Substitutions in an antibody Fv modelled against a DUF1828 domain-containing protein

The starting design is an antibody Fv that sits across the strands and neighbouring loops of a DUF1828 domain-containing protein from Lactobacillales.

Target sequence: MNIEVIQTDALDELNDMMAFWYLPDEKIISDDGWTYHEVYEETPQTEELAIRCCERFFCEFYQAEKEFIYRLKDNEDKETGITRLIQAITMFNTLYFK

Starting design: VH: EVQLVQSGAEVKKPGASVKVSCKASGYTSKIRTIHWVRQAPGQGLEWIGGIRTFSGRAFYRRKFQGRVTMTADTSTSTVYMELSSLRSEDTAVYYCARFATPIYDPRDYWGQGTLVTVSS VL: DVQVTQSPSSLSASVGDRVTITCRSSQSLVYRYGINVLSWYLHKPGKAPQLLIYEASNRASGVPDRFSGSGSGTDFTLTISSLQPEDFATYYCQQGLDSPTTFGQGTKVEIK

This is the structural model for those sequences.
Amino acid sequence: MNIEVIQTDALDELNDMMAFWYLPDEKIISDDGWTYHEVYEETPQTEELAIRCCERFFCEFYQAEKEFIYRLKDNEDKETGITRLIQAITMFNTLYFK
Amino acid sequence: EVQLVQSGAEVKKPGASVKVSCKASGYTSKIRTIHWVRQAPGQGLEWIGGIRTFSGRAFYRRKFQGRVTMTADTSTSTVYMELSSLRSEDTAVYYCARFATPIYDPRDYWGQGTLVTVSS
Amino acid sequence: DVQVTQSPSSLSASVGDRVTITCRSSQSLVYRYGINVLSWYLHKPGKAPQLLIYEASNRASGVPDRFSGSGSGTDFTLTISSLQPEDFATYYCQQGLDSPTTFGQGTKVEIK
């Protein structure tokens, strides 16, 4: 079992600092579903918004776990993935929570 | 290999509460969410809710909101489901489960089930 | 909530028969890249449910080739090509697209 918690200085819609989970065996950085489970109502439109925000920044909305994830390429610096996840989540929060 | 082992059967009176445990063993980093599903006699499977095993954040089917509480103890790799204000229709076998999530693990894992009987 | 409805509710069959069970969803279960978030489970009394098919058509690990899933969007099918004695059970479809996840009402497959 090998999981690294990544604390960032980026703020979410509640002004709490974002944290991510890095799973090195899977080469995945995940928000553990934190973002999506804060929505007021889960609808197909809300999920579509999450997908679009993720795709804009080369992230993925993993529907099975409702997670914002980034899949690291070989030899890719995980800081790039963290930055892209922050961008995707920030866009989603801005568009959803206005 | 991941295994989910649940606490034993319980007999309760209406109005009481029950707390069922589900202990994970094996590689638990692949268990992102533990779900709870029940089956009443002669009925189908009914999803109750789930809990994120790392953060401990729970989410519940609206039908159970206000009566169910799910918690996680990461130090023991155990999750709990507590159902309060029990009624006779809550008599069921309660399962904890990890559903298949192909990017983490395409296999599902289910506990052996816990019979909860609610009778006067 | 997304509803899934199975047909038939029960059926009687003999060993060696081909069995077909359908599941209809109240809305499309297509996720991105054409992935349909529908699973099929086998359940016997006193046992935990057992995953047979995930993402509409992928067999779970250790599931025999006689089990196959098909369909897309709102209409899905589980097929057992040659029924075996251990296949007499209740079968459930489950949608995983939306929260709350929901199961069909079940299809009981009984020996004729």

Binder residues carry H: (heavy) or L: (light) and are numbered sequentially along each chain; unprefixed residues belong to the target. H:Arg32 and H:Arg52 face an acidic patch made of Asp32, Glu65 and Glu67. CDR-H3 lies against Leu23, Ile28 and Tyr62, while the light chain meets Glu60, Phe61 and Gln63. All structures and effects on binding are computed judgements of a predicted interface, not measurements. Each round applies one or more swaps to the template, the best design so far.

Round 1 makes H:p.Thr101Val in CDR-H3, where the threonine rests against Tyr62 and Glu65. Predicted binding is reduced, and the template stays. The variant cannot be placed reliably, so a role for the lost hydroxyl is only a possibility.

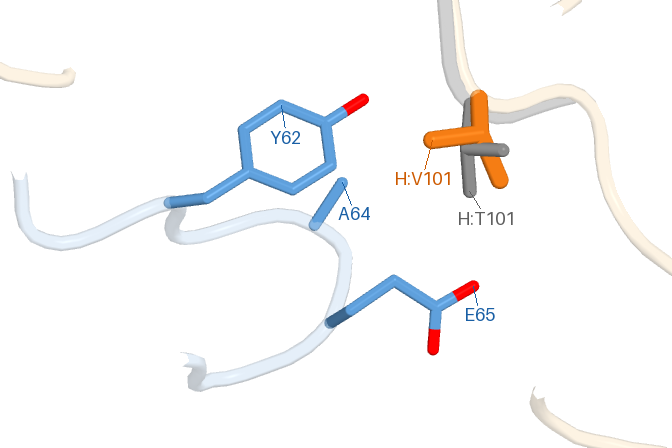
H:p.Thr101Val overlaid on the template pose, with the old side chain gray, the new one orange, and target Tyr62, Ala64 and Glu65 blue. The close-ups each come from a single predicted structure, whose polar contacts are dashed; some don't hold up in repeat predictions, and the text doesn't count them.

Round 2 makes H:p.Arg32Tyr in CDR-H1, replacing an arginine that hydrogen-bonds to Ser30, touches Glu65 and forms salt bridges with Asp32 and Glu67. The variant comes out ahead in the prediction and becomes the template. The tyrosine has no persistent contact, so new interactions do not explain the gain. Perhaps the arginine competes with H:Arg52 for the same carboxylates.

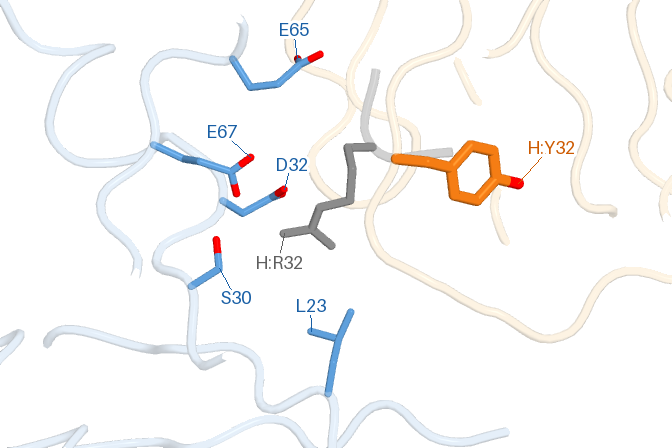
H:p.Arg32Tyr near target Ser30, Asp32, Glu65 and Glu67.

Round 3 pairs H:p.Arg52Asn in CDR-H2 with L:p.Leu97Phe in CDR-L3. The arginine bridges Asp32, Glu65 and Glu67, and the leucine shares a backbone hydrogen bond with Ala64. The pair is predicted to bind far worse and is dropped. No dependable pose emerges. A short, neutral asparagine probably cannot satisfy the acidic patch, although the swaps are not separated.

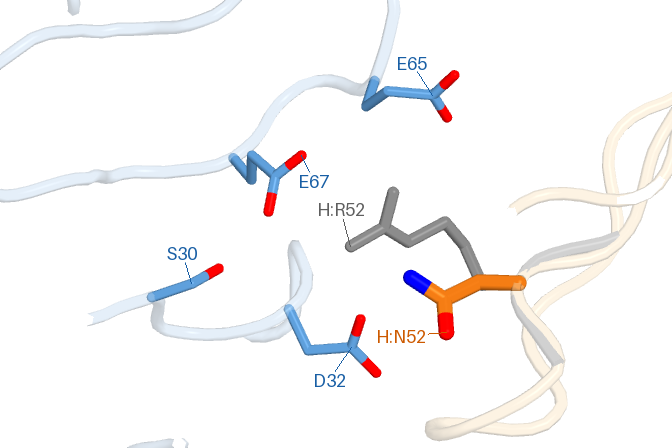
H:p.Arg52Asn overlaid on the template pose beside target Asp32, Glu65 and Glu67.

Round 4 combines H:p.Lys30Leu, L:p.Arg32Tyr and L:p.Leu97Tyr. The CDR-H1 lysine pairs with Glu26, the CDR-L1 arginine engages Glu60 and the Cys59 backbone, and the leucine has its backbone bond to Ala64. Predicted binding is improved, and all three swaps enter the template. H:Leu30 makes no lasting contact, L:Tyr32 lies against Glu60 and bonds to the Phe61 backbone, and L:Tyr97 adds packing and a hydrogen bond at Gln63. These contacts may outweigh the lost salt bridges, but no single swap can be credited.

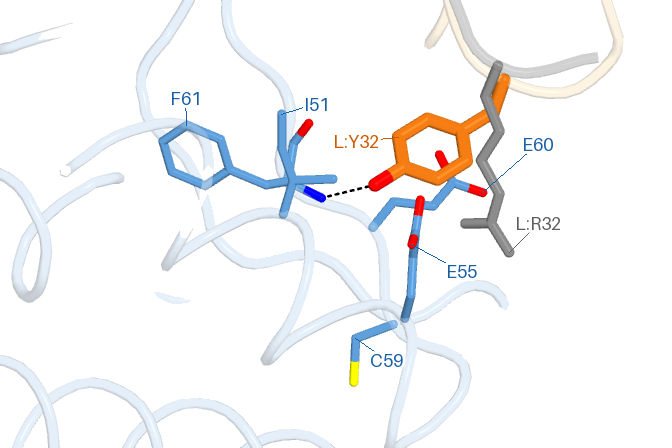
L:p.Arg32Tyr with target Cys59, Glu60 and Phe61.

Round 5 makes H:p.Arg52Tyr alone, at the arginine that pairs with the acidic patch. The predicted effect is negative, so the arginine stays. The tyrosine only grazes Asp32, Glu65 and Glu67, suggesting that a bulky polar ring cannot replace a positive charge among clustered carboxylates.

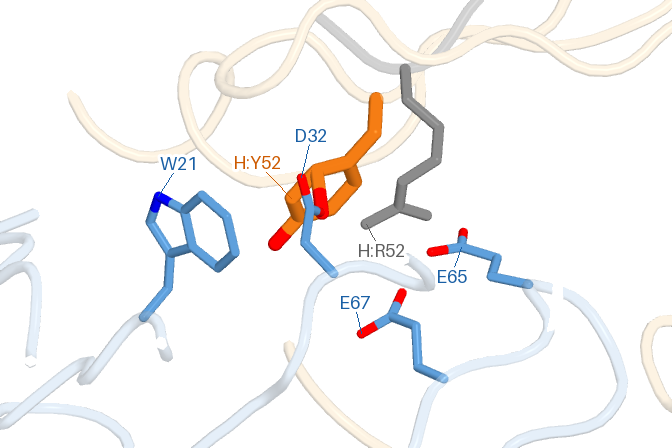
H:p.Arg52Tyr with target Trp21, Asp32, Glu65 and Glu67.

Round 6 introduces H:p.Ile31Val, H:p.Phe54Gln and L:p.Asp98Tyr. The CDR-H1 isoleucine and CDR-H2 phenylalanine both cover Ile3 and Trp21, with the latter also touching Asp32. The CDR-L3 aspartate pairs with Lys66 but sits near the like charge of Glu47. The variant comes out far behind in the prediction and is set aside. H:Val31 keeps only Ile3, H:Gln54 keeps only Trp21, and L:Tyr98 leans on Gln63. Thinner hydrophobic cover and the missing salt bridge could each contribute.

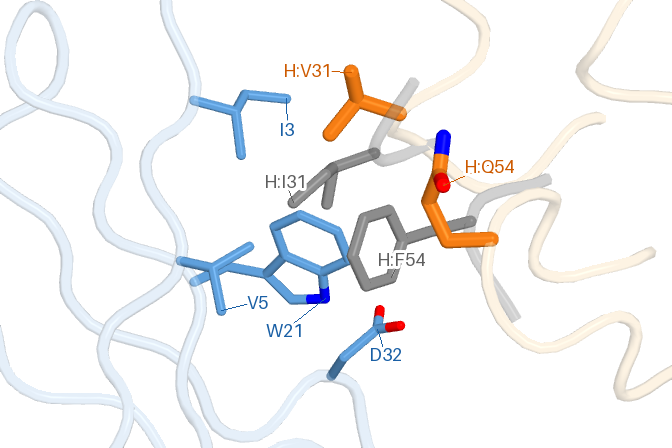
H:p.Ile31Val and H:p.Phe54Gln near target Ile3, Trp21 and Asp32.

Round 7 combines H:p.Ile31Phe, H:p.Arg52Asn and L:p.Asp98His, at residues that contact Ile3 and Trp21, the acidic patch, and Lys66, respectively. Predicted binding is greatly reduced, and the template is retained. H:Phe31 touches only Trp21, H:Asn52 scarcely reaches Glu65, and L:His98 has no stable partner. Given round 5, losing the arginine probably accounts for part of the drop.

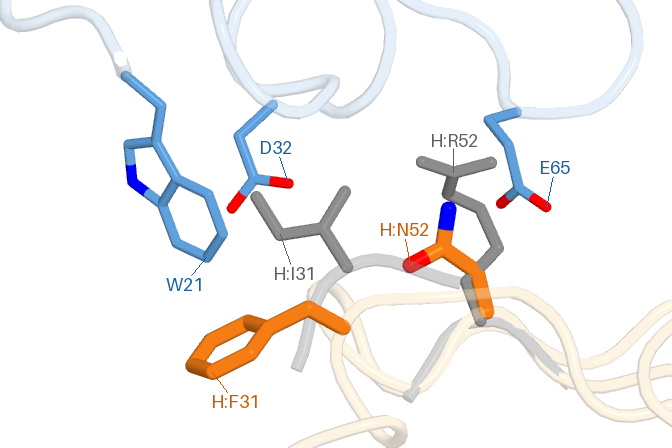
H:p.Ile31Phe and H:p.Arg52Asn near target Trp21, Asp32 and Glu65, with the template overlaid on the variant pose.

Round 8 makes L:p.Ser99Trp in CDR-L3, where the serine only brushes Gln63, Ala64 and Lys66. The variant is predicted to bind worse and is not kept. The indole makes only glancing contact with Ala64 and Glu65. The heavy chain gains some contacts, but CDR-L1 loses hydrogen bonds to Glu60 and Phe61, so the added bulk may shift the light chain.

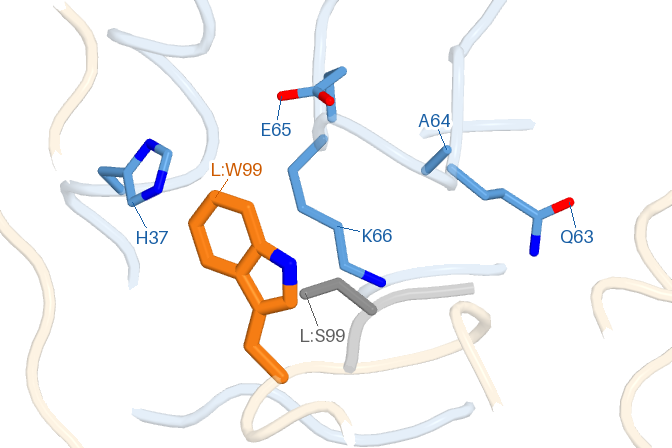
L:p.Ser99Trp beside target Gln63, Ala64, Glu65 and Lys66.

Round 9 makes L:p.Tyr97Leu and L:p.Thr101Leu, both in CDR-L3. The tyrosine bonds to Gln63 and, through its backbone, to Ala64, while the threonine has no regular contact. The predicted effect is positive, and both swaps are carried forward. L:Leu97 loses the Gln63 hydrogen bond but keeps the packing there and the backbone bond, and L:Leu101 just reaches Ala64. Elsewhere, H:Tyr32 now bonds to Glu26 and the H:Pro102 backbone to Arg71. The benefit may come indirectly, from how the loops settle.

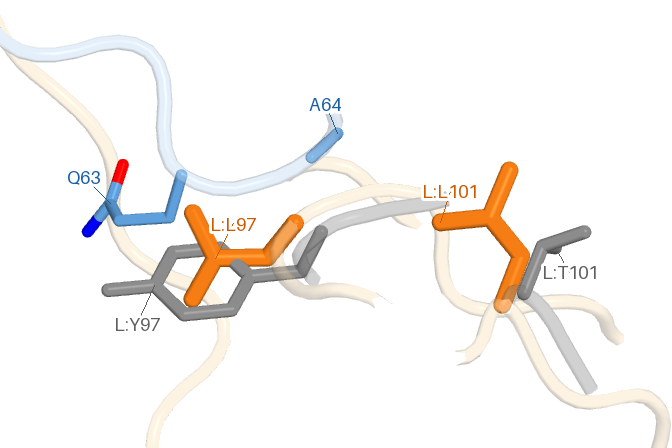
L:p.Tyr97Leu and L:p.Thr101Leu with target Gln63 and Ala64.

Round 10 pairs H:p.Ile103Trp with L:p.Gly96Val. The CDR-H3 isoleucine sits on Tyr62 and Ile69, and the CDR-L3 glycine skims Tyr62 and Ala64. Predicted binding falls sharply, and neither swap is kept. The tryptophan retains the packing and adds Arg71, while the valine remains marginal. Hydrogen bonds to Glu26, Asp32 and Arg71 disappear elsewhere, hinting that one or both larger residues displace neighbouring loops.

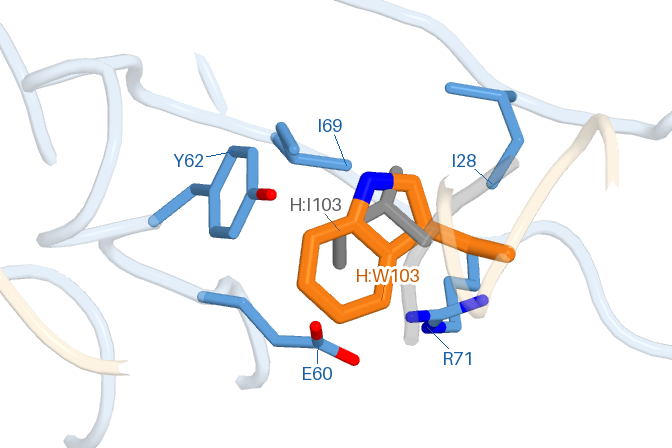
H:p.Ile103Trp with target Tyr62, Ile69 and Arg71.

Round 11 introduces H:p.Phe54Asn and H:p.Phe59Arg in CDR-H2, with H:p.Tyr104Pro in CDR-H3. The phenylalanines touch Trp21 and Glu65, respectively, and the tyrosine covers Leu23 and Ile28 and bonds to Glu67. Predicted binding is essentially unchanged, so the template stands. H:Asn54 keeps Trp21 and bonds to Asp32, H:Arg59 pairs with Glu42 and touches Lys66, and H:Pro104 meets only Met1. The new polar contacts may offset the lost aromatic packing.

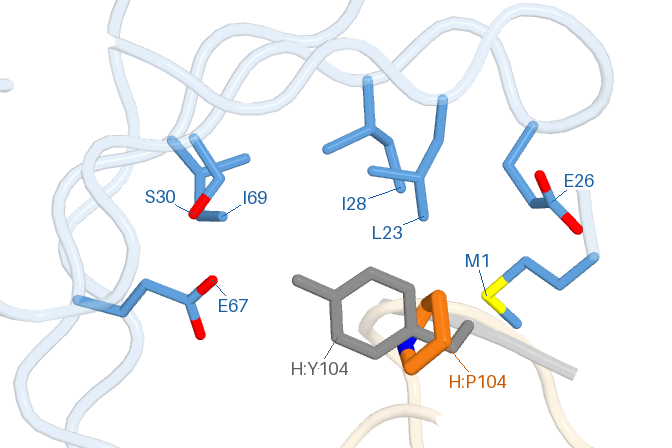
H:p.Tyr104Pro with target Met1, Leu23, Ile28 and Glu67.

Round 12 makes L:p.Tyr31Arg and L:p.Asp98Thr. The CDR-L1 tyrosine bonds to Glu60 and lies against Tyr62, while the aspartate touches Gln63 and pairs with Lys66. The predicted effect is strongly negative, and the pair is discarded. L:Arg31 rests on Gln63 without pairing with Glu60, and L:Thr98 makes no sustained contact. Loss of the ring's fit is a plausible cause, though it is not isolated.

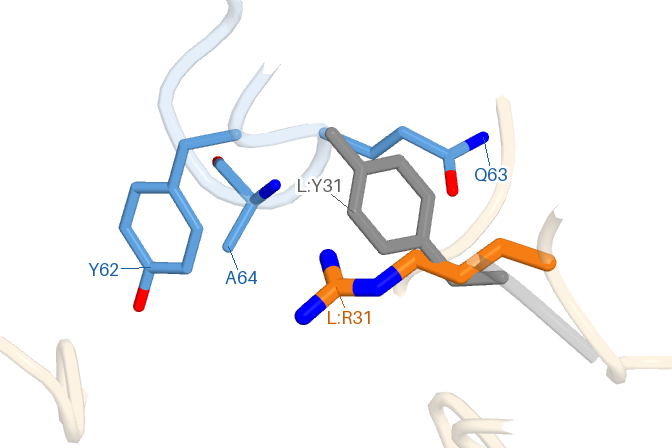
L:p.Tyr31Arg near target Tyr62, Gln63 and Ala64, with the template overlaid on the variant pose.

Round 13 changes CDR-H2 with H:p.Arg52Leu, H:p.Arg57Leu and H:p.Phe59Met. H:Arg52 spans the acidic patch, H:Arg57 bonds to the Asp32 and Glu65 backbones and lies along Gly33 and His37, and H:Phe59 touches Glu65. The variant is predicted to bind much worse, leaving the template in place. Its pose is uncertain, but nonpolar side chains would presumably leave these carboxylates and backbone groups without partners.

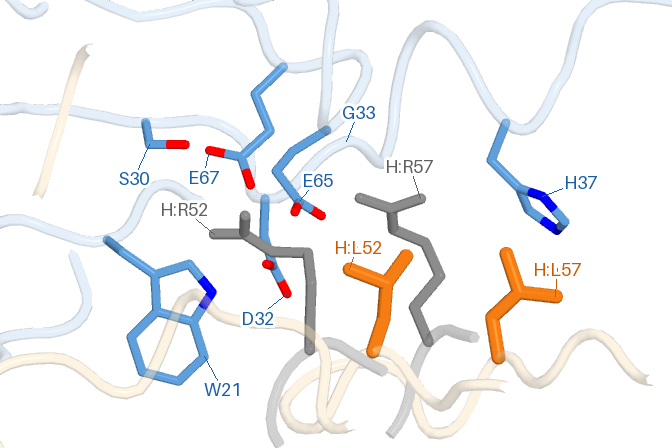
H:p.Arg52Leu and H:p.Arg57Leu near target Asp32, His37, Glu65 and Glu67.

Round 14 replaces the same arginines through H:p.Arg52Ile and H:p.Arg57His, and adds L:p.Tyr33Lys at a CDR-L1 tyrosine that bonds to Glu60. This set lands far behind in the prediction and is not adopted. There is no trustworthy pose from which to read contacts. Removing positive charge from the acidic patch is again a likely contributor.

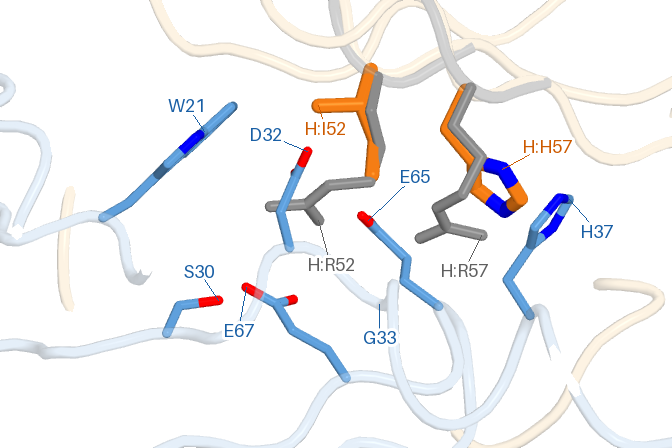
H:p.Arg52Ile and H:p.Arg57His overlaid on the template pose near target Asp32, His37, Glu65 and Glu67.

Round 15 combines H:p.Ile103Pro, L:p.Leu97Phe and L:p.Ser99Ala. The isoleucine contacts Tyr62 and Ile69, the leucine contacts Gln63 and Ala64, and the serine lies at the fringe of the interface. Predicted binding is reduced, and the template stays. The new residues preserve these contacts, and the proline backbone gains a bond to Arg71. However, H:Pro102 loses Tyr62 and Arg71, and H:Ile31 loses Ile3. Consecutive prolines may reshape CDR-H3, although the light-chain swaps could also matter.

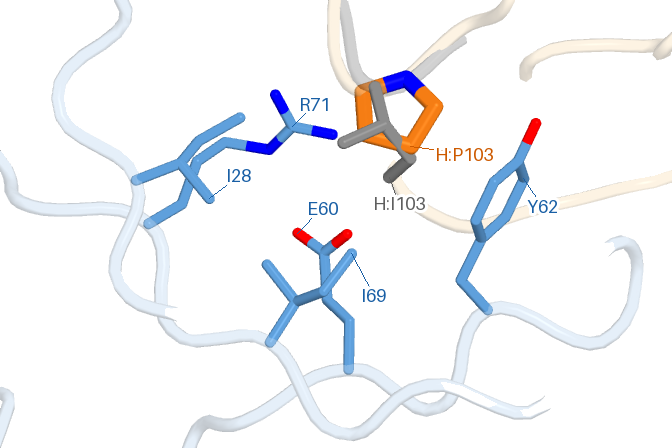
H:p.Ile103Pro with target Tyr62, Ile69 and Arg71.

Round 16 makes H:p.Phe59Asn, H:p.Thr101Asn and L:p.Asp98His. The phenylalanine rests on Glu65, the threonine now only grazes Tyr62, and the aspartate contacts Gln63 and Lys66 near Glu47. The variant comes out about level in the prediction and does not replace the template. H:Asn59 has no lasting contact, H:Asn101 grazes Tyr62, and L:His98 hardly reaches Glu47. Relief of repulsion from Glu47 may balance the lost salt bridge, which suggests that losing L:Asp98 does not alone explain rounds 6, 7 and 12.

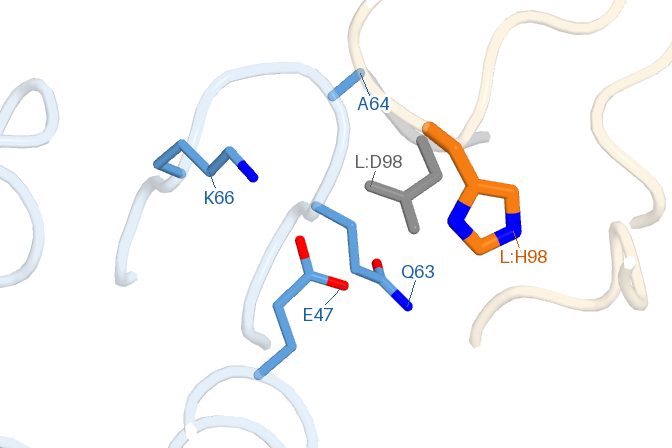
L:p.Asp98His with target Glu47, Gln63 and Lys66.

The best design overall is the round 9 template, which has a confidently modelled interface and is predicted to bind far better than the start. It carries H:p.Lys30Leu, H:p.Arg32Tyr, L:p.Arg32Tyr and L:p.Thr101Leu, with L:Leu97 restored.

Final design: VH: EVQLVQSGAEVKKPGASVKVSCKASGYTSLIYTIHWVRQAPGQGLEWIGGIRTFSGRAFYRRKFQGRVTMTADTSTSTVYMELSSLRSEDTAVYYCARFATPIYDPRDYWGQGTLVTVSS VL: DVQVTQSPSSLSASVGDRVTITCRSSQSLVYYYGINVLSWYLHKPGKAPQLLIYEASNRASGVPDRFSGSGSGTDFTLTISSLQPEDFATYYCQQGLDSPLTFGQGTKVEIK

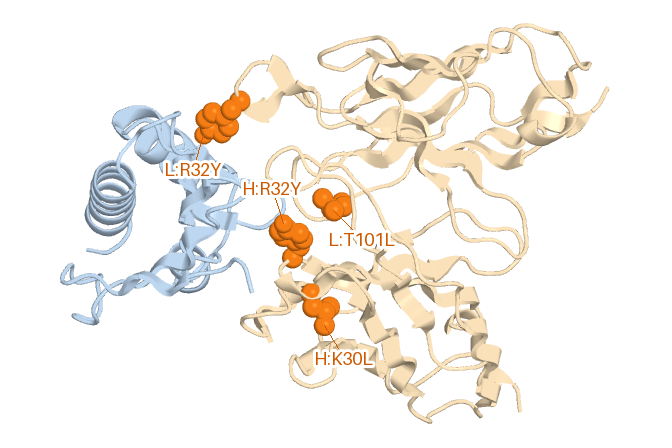
The whole final complex, with the target pale blue, the binder pale orange and side chains that differ from the start as orange spheres.

Against this target, the predictions most clearly favor a long, positive side chain facing Asp32, Glu65 and Glu67. Every variant lacking H:Arg52 falls behind, and H:Arg57 appears to support it through bonds to the target backbone. More charge is not always preferred: H:Tyr32 does better than arginine, and Glu60 is met by the rings and hydroxyls of L:Tyr31, L:Tyr32 and L:Tyr33.

On the weaker evidence of combined swaps, the predictions also favor medium-sized aliphatic residues, with H:Ile31 on Ile3, H:Ile103 on Tyr62 and Ile69, and L:Leu97 beside Gln63 and Ala64. H:Phe54, H:Phe59, H:Tyr104 and L:Asp98 can be replaced in some combinations, and H:Thr101 tolerates polar asparagine in one combination, whereas valine alone does worse. They disfavor neutralizing the CDR-H2 arginines, replacing L:Tyr31 with arginine, putting tryptophan or proline in place of H:Ile103, and adding bulk at L:Ser99 or, less certainly, L:Gly96.